# Mutations in a nanobody directed at a bacterial PIN domain-containing protein

Target, a bacterial PIN domain-containing protein: MKNTLVDAGPLIALFDKDDIYHKQMLEFLKSYNCHLYTTWPVITETLYVLSFSTEVQLDFLSWLDRGGLRVLNFDQNILKRVIDLTKKYNDLAADFADASLVAVAEREDIKDIVSIDSDFNLYQTKKGTFLNNIFISS

Starting nanobody, numbered sequentially along the chain: QWQLVESGGGLVQAGGSLRLSCTASGFPVSSNIMGWYRQTAGNEREWVAFIFFTGNTDYADSVKGRFTISRDNAKNTVYLQMNSLKPEDTAVYYCATLLGPDDDDSSWGQGTPVTVSS

Computed backbone of the complex, before any changes:
Amino acid sequence: MKNTLVDAGPLIALFDKDDIYHKQMLEFLKSYNCHLYTTWPVITETLYVLSFSTEVQLDFLSWLDRGGLRVLNFDQNILKRVIDLTKKYNDLAADFADASLVAVAEREDIKDIVSIDSDFNLYQTKKGTFLNNIFISS
Amino acid sequence: QWQLVESGGGLVQAGGSLRLSCTASGFPVSSNIMGWYRQTAGNEREWVAFIFFTGNTDYADSVKGRFTISRDNAKNTVYLQMNSLKPEDTAVYYCATLLGPDDDDSSWGQGTPVTVSS
Repeated sequence: MKNTLVDAGPLIALFDKDDIYHKQMLEFLKSYNCHLYTTWPVITETLYVLSFSTEVQLDFLSWLDRGGLRVLNFDQNILKRVIDLTKKYNDLAADFADASLVAVAEREDIKDIVSIDSDFNLYQTKKGTFLNNIFISS
Repeated sequence: QWQLVESGGGLVQAGGSLRLSCTASGFPVSSNIMGWYRQTAGNEREWVAFIFFTGNTDYADSVKGRFTISRDNAKNTVYLQMNSLKPEDTAVYYCATLLGPDDDDSSWGQGTPVTVSS
């Protein structure tokens, strides 16, 4: 089993039945054998987009509570790294959630990410590596 | 210890109906996202329908308006009512939970075959 990060896009897709990746994400989640991890900035972004329905937000939060996803700790060292990443990648319009994922990937040595967005192949870790998007292949 | 047991499959004529059942043991269906996938020979499993914690339901486009998912918490069972069946609905139907991979979830039931003859 691989340790894998997940971005807000796939989480939104999983719980929003009108998302164009909804079916693909439901099928991916049952077929791929991995441990899913994220950050609280990603959770917050997901809940914001799901704000069209309190019941959908509760379904997501209940899934999180039951262990569908694990949230990695966001401490002062992660914040310092997020600041550096935001400065370095300001031209890519990297948001707080994206930067948080790169920072925790470096800390935990996690190489894989589930994302709808191909921009994660543009963020270089301190080791000079890139996150491998296992949901959308280029 | 988690177990899912599907039943209710069989042979049916096109335009007919079947009701599939999935009985869970080891966990309450009400505290999981429960649903159905199906698989034809030589293909990957395809999502069909889910019922969420709040009771919200969701369906694949190919079955909307024909299939209805429901649950009976007292019997710890999830149902799939399949109406207006088509030959392309022929598959092995699997009950599943939608939990993370490092969970105590049951992965899948053993499946119940459905054949829709033309």

All structures and binding effects here are computed, not measured.

(1) The first mutant carries I33V, G100A, D103E and S106M. In the starting template, I33 of CDR1 rests against target F15 and W63. In CDR3, G100 grazes target W63 and G68, while D103 and S106 lack stable contacts. The predicted binding outlook is strongly negative. No reliable pose emerges, and the four effects cannot be separated.

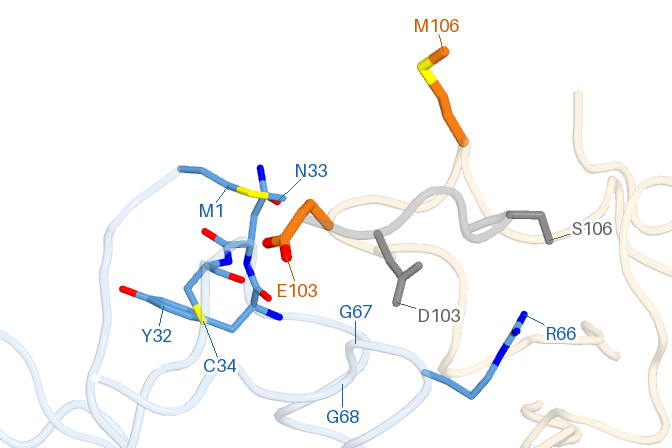
D103E and S106M are overlaid on the template pose near target C34 and R66, with old side chains gray, new ones orange and target residues blue. The close-ups each come from a single predicted structure, whose polar contacts are dashed; only those that persist from model to model count as bonds in the text.

(2) D58E lengthens a CDR2 residue that touches target K17 and hydrogen-bonds to target H22, while L98V shortens a CDR3 residue lying against target L14, L29 and K30. Carrying both, the nanobody is predicted to bind far more weakly than the template. Its placement is uncertain, and either change in reach could be responsible.

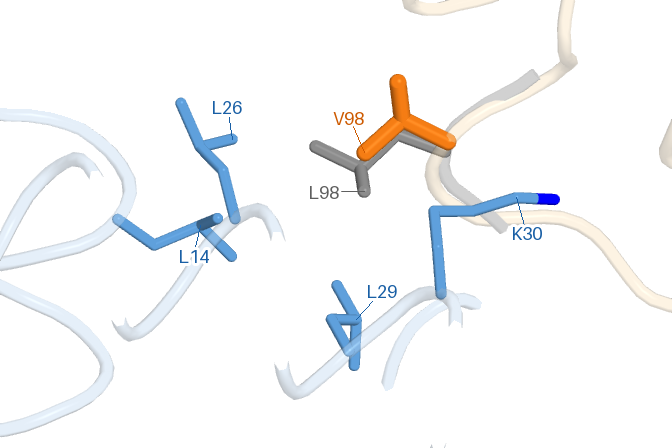
L98V is overlaid on the template pose near target L14, L29 and K30.

(3) I33G removes the side chain that meets target F15 and W63. Its computed effect on binding is a large reduction. The complex cannot be modelled reliably, but this lone mutation suggests that the aromatic patch needs hydrophobic cover.

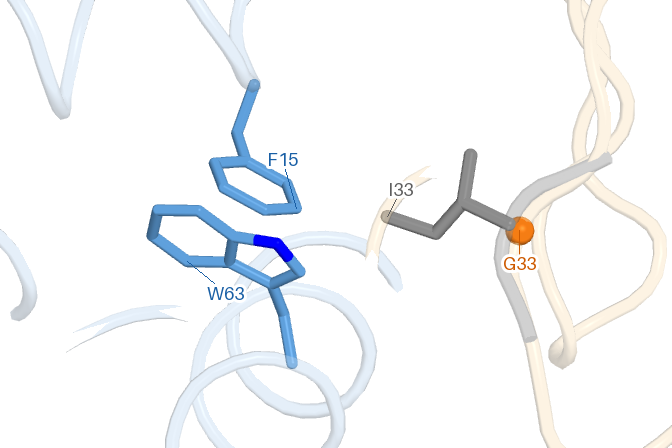
I33G is overlaid on the template pose beside target F15 and W63.

(4) D58T replaces the aspartate contacting target K17 and H22. Affinity is estimated to be far higher than the template's, and the mutant becomes the template. T58 still touches and hydrogen-bonds to target H22. A compact, neutral side chain may supply that bond at a lower cost in shedding water.

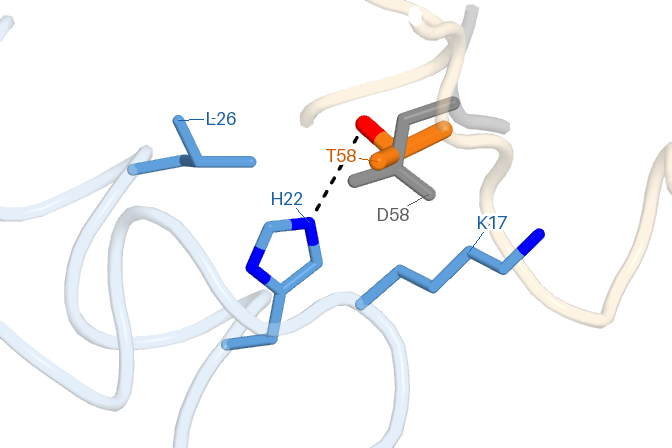
D58T is shown with target K17, H22 and L26.

(5) S31D alters a CDR1 serine that brushes target R66, and F52Y adds a hydroxyl to the CDR2 ring against target F15 and D59. This mutant is predicted to bind more tightly, and both mutations are kept. D31 forms a salt bridge with target R66, Y52 hydrogen-bonds to the backbone of target L14 while retaining its packing, and binder L98 gains contact with target L26. Either new polar interaction could explain the gain.

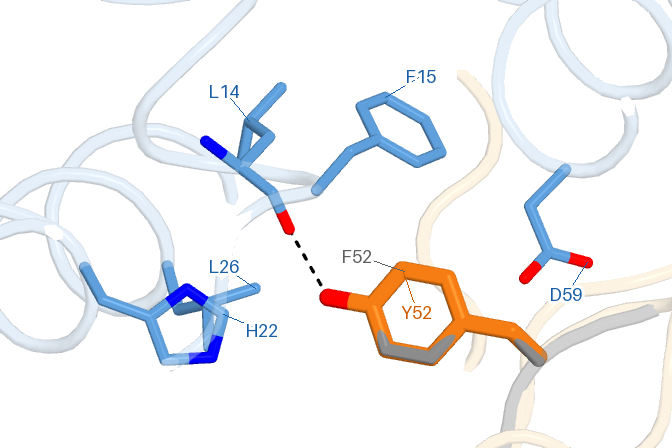
F52Y is shown with target L14, F15 and D59.

(6) L98Q and P101L change a leucine nestled against target L26 and L29 and a proline skimming target C34. The computed outlook for binding is much worse, so the template stands. No dependable pose results. A polar amide probably suits those leucines poorly, although losing proline's rigidity may also matter.

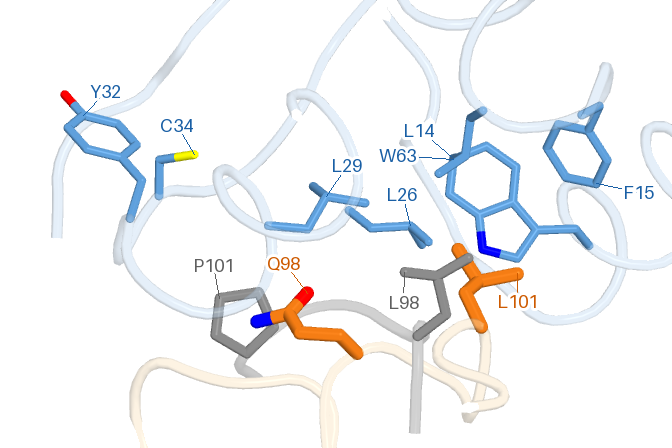
L98Q and P101L are shown with target L26, L29 and C34.

(7) T54E and D102R replace a CDR2 threonine that touches target E55 and hydrogen-bonds to target D59, and an aspartate in slight contact with target H35. With these, the nanobody is expected to be a far weaker binder than the template. The new contacts are unresolved, but repulsion between E54 and the target's two acids is plausible.

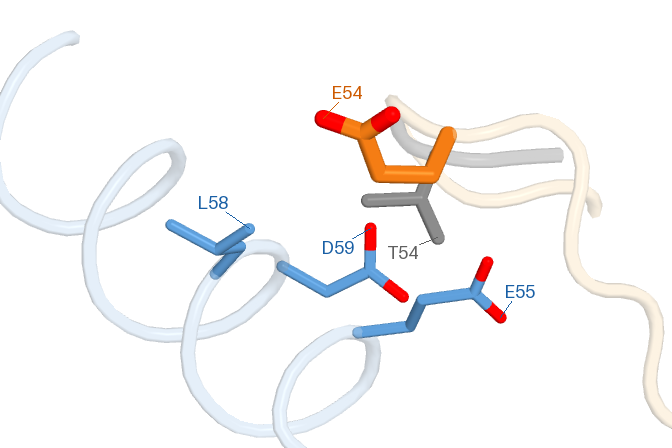
T54E is overlaid on the template pose near target E55 and D59.

(8) D31W, T54S, A96D and T97D come together. In the template, D31 pairs with target R66, T54 bonds to target D59, and A96 grazes target K30, to which the T97 backbone bonds. The modelled effect is to reduce binding sharply. Both new aspartates form salt bridges with target K30, but the bridge to target R66 disappears, and target D59 loses its packing with binder position 54 and its hydrogen bond from binder N56. These losses may outweigh the added charge pairs.

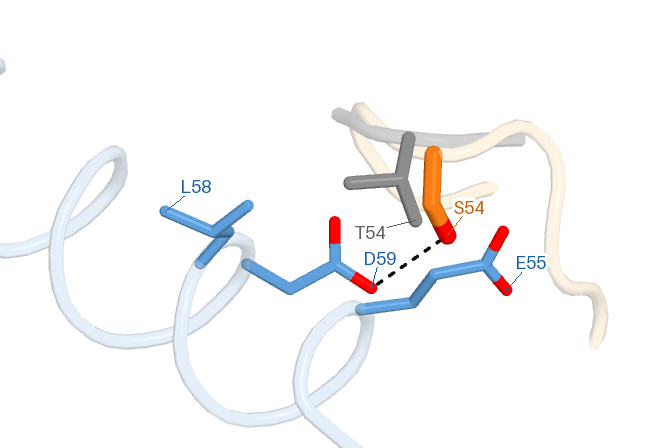
T54S is shown with target E55, L58 and D59.

(9) This mutant combines N32E, T57Q, L99R and G100T. N32 has no stable partner, T57 and G100 lightly touch target K17 and G68 respectively, and L99 lies against target W63 and R66. Estimated affinity exceeds the template's, and all four mutations are carried forward. R99 hydrogen-bonds to the backbone of target R66 and G67, while binder L98 trades packing on target L26 for W63. T100 fits against target L29, C34 and L36 and bonds to the C34 backbone. Since E32 and Q57 add no contacts, the CDR3 pair is the likelier cause, though neither is tested alone.

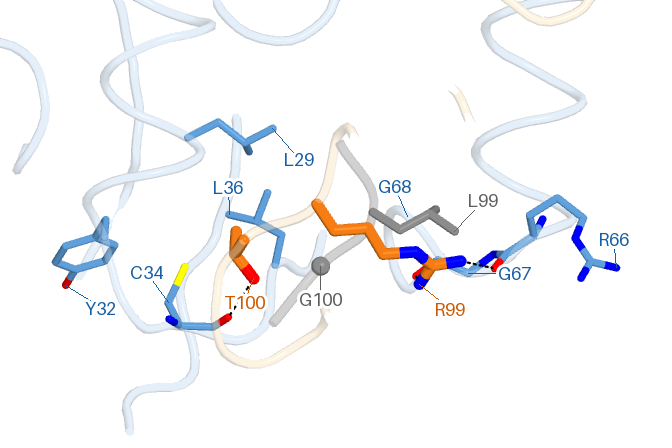
L99R and G100T are shown with target L29, C34, L36, R66 and G67.

(10) I33M and T58L replace the isoleucine covering target F15 and W63 and the threonine bonded to target H22. This mutant is predicted to bind much more loosely than the template. Both positions keep their neighbours, but L58 cannot make the hydrogen bond, and binder L98 shifts its packing from target W63 to L14. The missing bond or methionine's different shape could account for the decline.

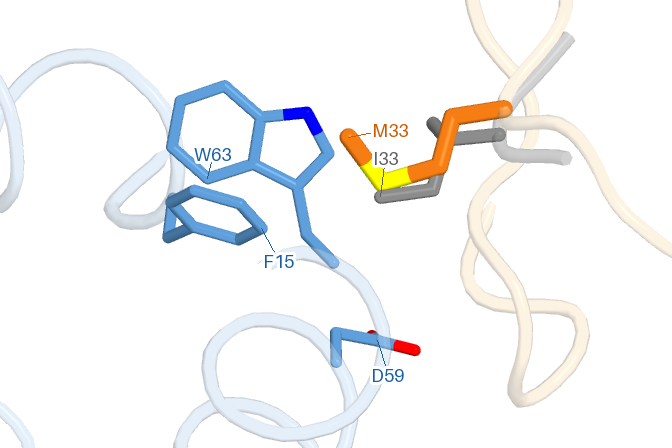
I33M is shown with target F15, D59 and W63.

(11) E32Q, R99K, P101G and S106E are made together. E32 and S106 lack steady contacts, R99 bonds to the backbone of target R66 and G67, and P101 rests on target K30, Y32 and N33. The predicted binding outlook is neutral, and the template is retained. K99 loses arginine's bonds, but G101 and T100 gain bonds to the target backbone at C34 and G68 respectively, perhaps compensating.

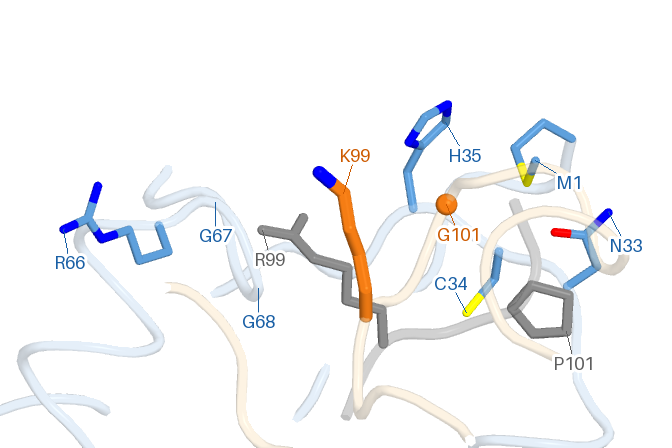
R99K and P101G are shown with target C34, R66 and G67.

(12) The next mutations are F53P, A96M, T100H and D103E. F53 spans target D59, S62, W63 and R66, and A96 brushes target K30. T100 sits against target L29, C34 and L36, and D103 engages target H35 and R70. Carrying all four, the nanobody is expected to bind far more weakly than the template. The pose shifts: P53 reaches only target D59 and S62, H100 moves to target H35 and R70, E103 has no steady partner, and framework E46 loses its salt bridge to target K23. New contacts, including M96 with target Y32, apparently cannot offset the disruption.

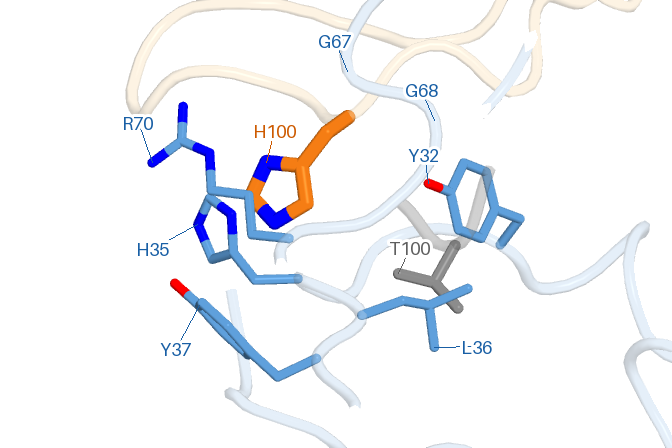
T100H is shown near target H35 and R70, with the template overlaid on the new pose.

(13) Y52T removes the ring that contacts target F15 and D59 and the hydroxyl bonded to the backbone of target L14. Relative to the template, it greatly reduces computed binding. T52 hydrogen-bonds to target D59 but reaches neither L14 nor F15, suggesting that a small polar residue cannot replace the aromatic one.

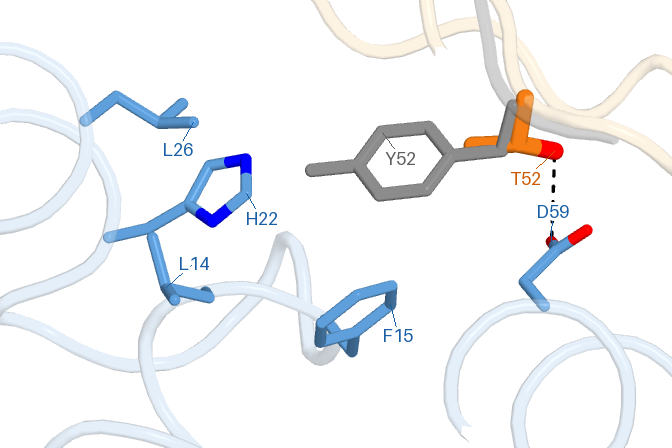
Y52T is shown with target L14, F15 and D59.

(14) F53I and L98M alter the ring lying along the target helix from D59 to R66 and the leucine against target F15, L29 and W63. Affinity is estimated to fall far below the template's. No trustworthy pose is found. Both replacements are hydrophobic, so shape probably matters at one or both sites.

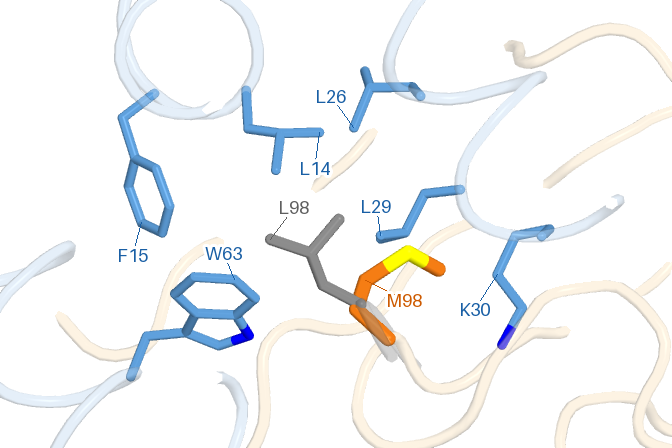
L98M is overlaid on the template pose near target F15, L29 and W63.

(15) L98V, T100V, D102M and D103N all fall in CDR3. L98 covers target F15, L29 and W63, T100 and D102 bond to the backbone of target C34, and D103 pairs with target R70. This mutant is predicted to bind far more loosely than the template. Its contacts cannot be assigned, but shorter reach at position 98 and the loss of polar or charged groups could each contribute.

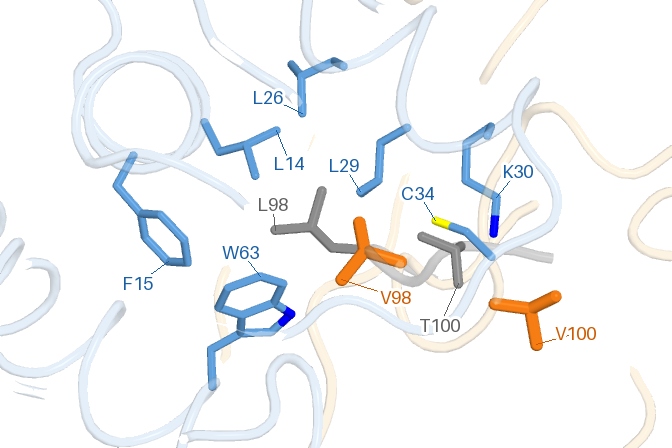
L98V and T100V are overlaid on the template pose near target L29, C34 and W63.

(16) D102E lengthens the aspartate that touches target N33 and bonds to the backbone of target C34. The computed outlook is for little change in binding, and the template stays. E102 instead hydrogen-bonds to target H35 and forms a salt bridge with target R70, apparently an even exchange.

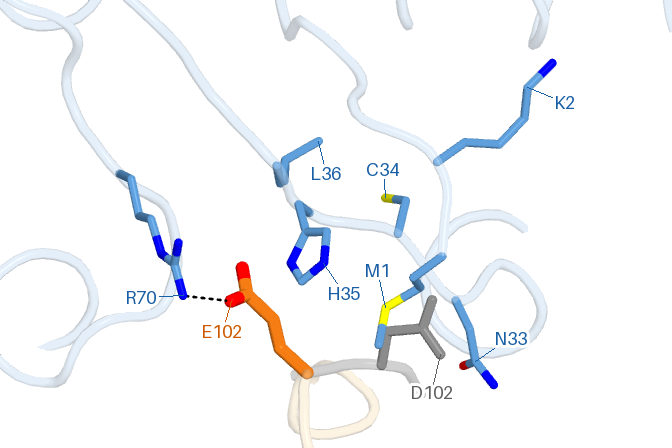
D102E is shown with target N33, C34, H35 and R70.

The best design is mutant 9, which carries S31D, N32E, F52Y, T57Q, D58T, L99R and G100T and is predicted to bind far better than the starting nanobody.

Its sequence: QWQLVESGGGLVQAGGSLRLSCTASGFPVSDEIMGWYRQTAGNEREWVAFIYFTGNQTYADSVKGRFTISRDNAKNTVYLQMNSLKPEDTAVYYCATLRTPDDDDSSWGQGTPVTVSS

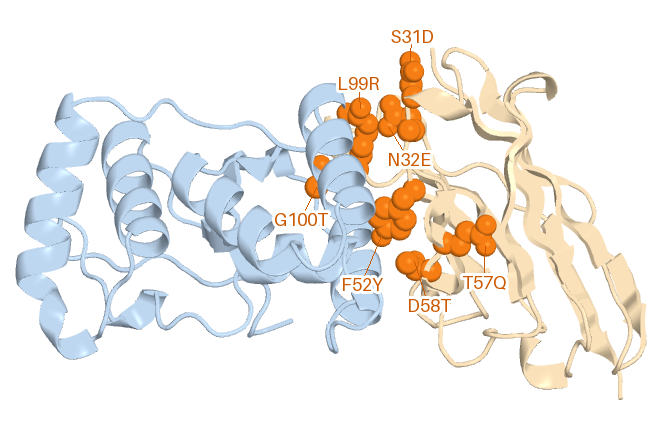
The final complex is shown with the target pale blue, the binder pale orange and side chains that differ from the start as orange spheres.

The predictions favor closely fitted hydrophobic cover for target F15, L29 and W63, supplied by binder I33, aromatic residues at 52 and 53, and L98. Single mutations support this at 33 and 52, whereas the evidence at 53 and 98 comes from combined ones. Framework Y37, E46, W47 and F50 contact the target helix around K23 and L26, but are untested.

Around this core, the predictions favor well-placed polar groups on the binder, most clearly threonine at 58 facing target H22. Less directly, they support aspartate at 31 for target R66, T54 and N56 for target D59, D103 for target R70, and side chains at 52, 99 and 100 that hydrogen-bond to the target backbone. Binder positions 32, 99, 101, 102 and 106 tolerate some variation.

The models argue against stripping bulk from binder position 33 or 52, and probably against reshaping 53 or 98, placing an acid at 54, or removing the hydrogen bond at 58. Extra salt bridges do not appear to make up for disturbing established contacts.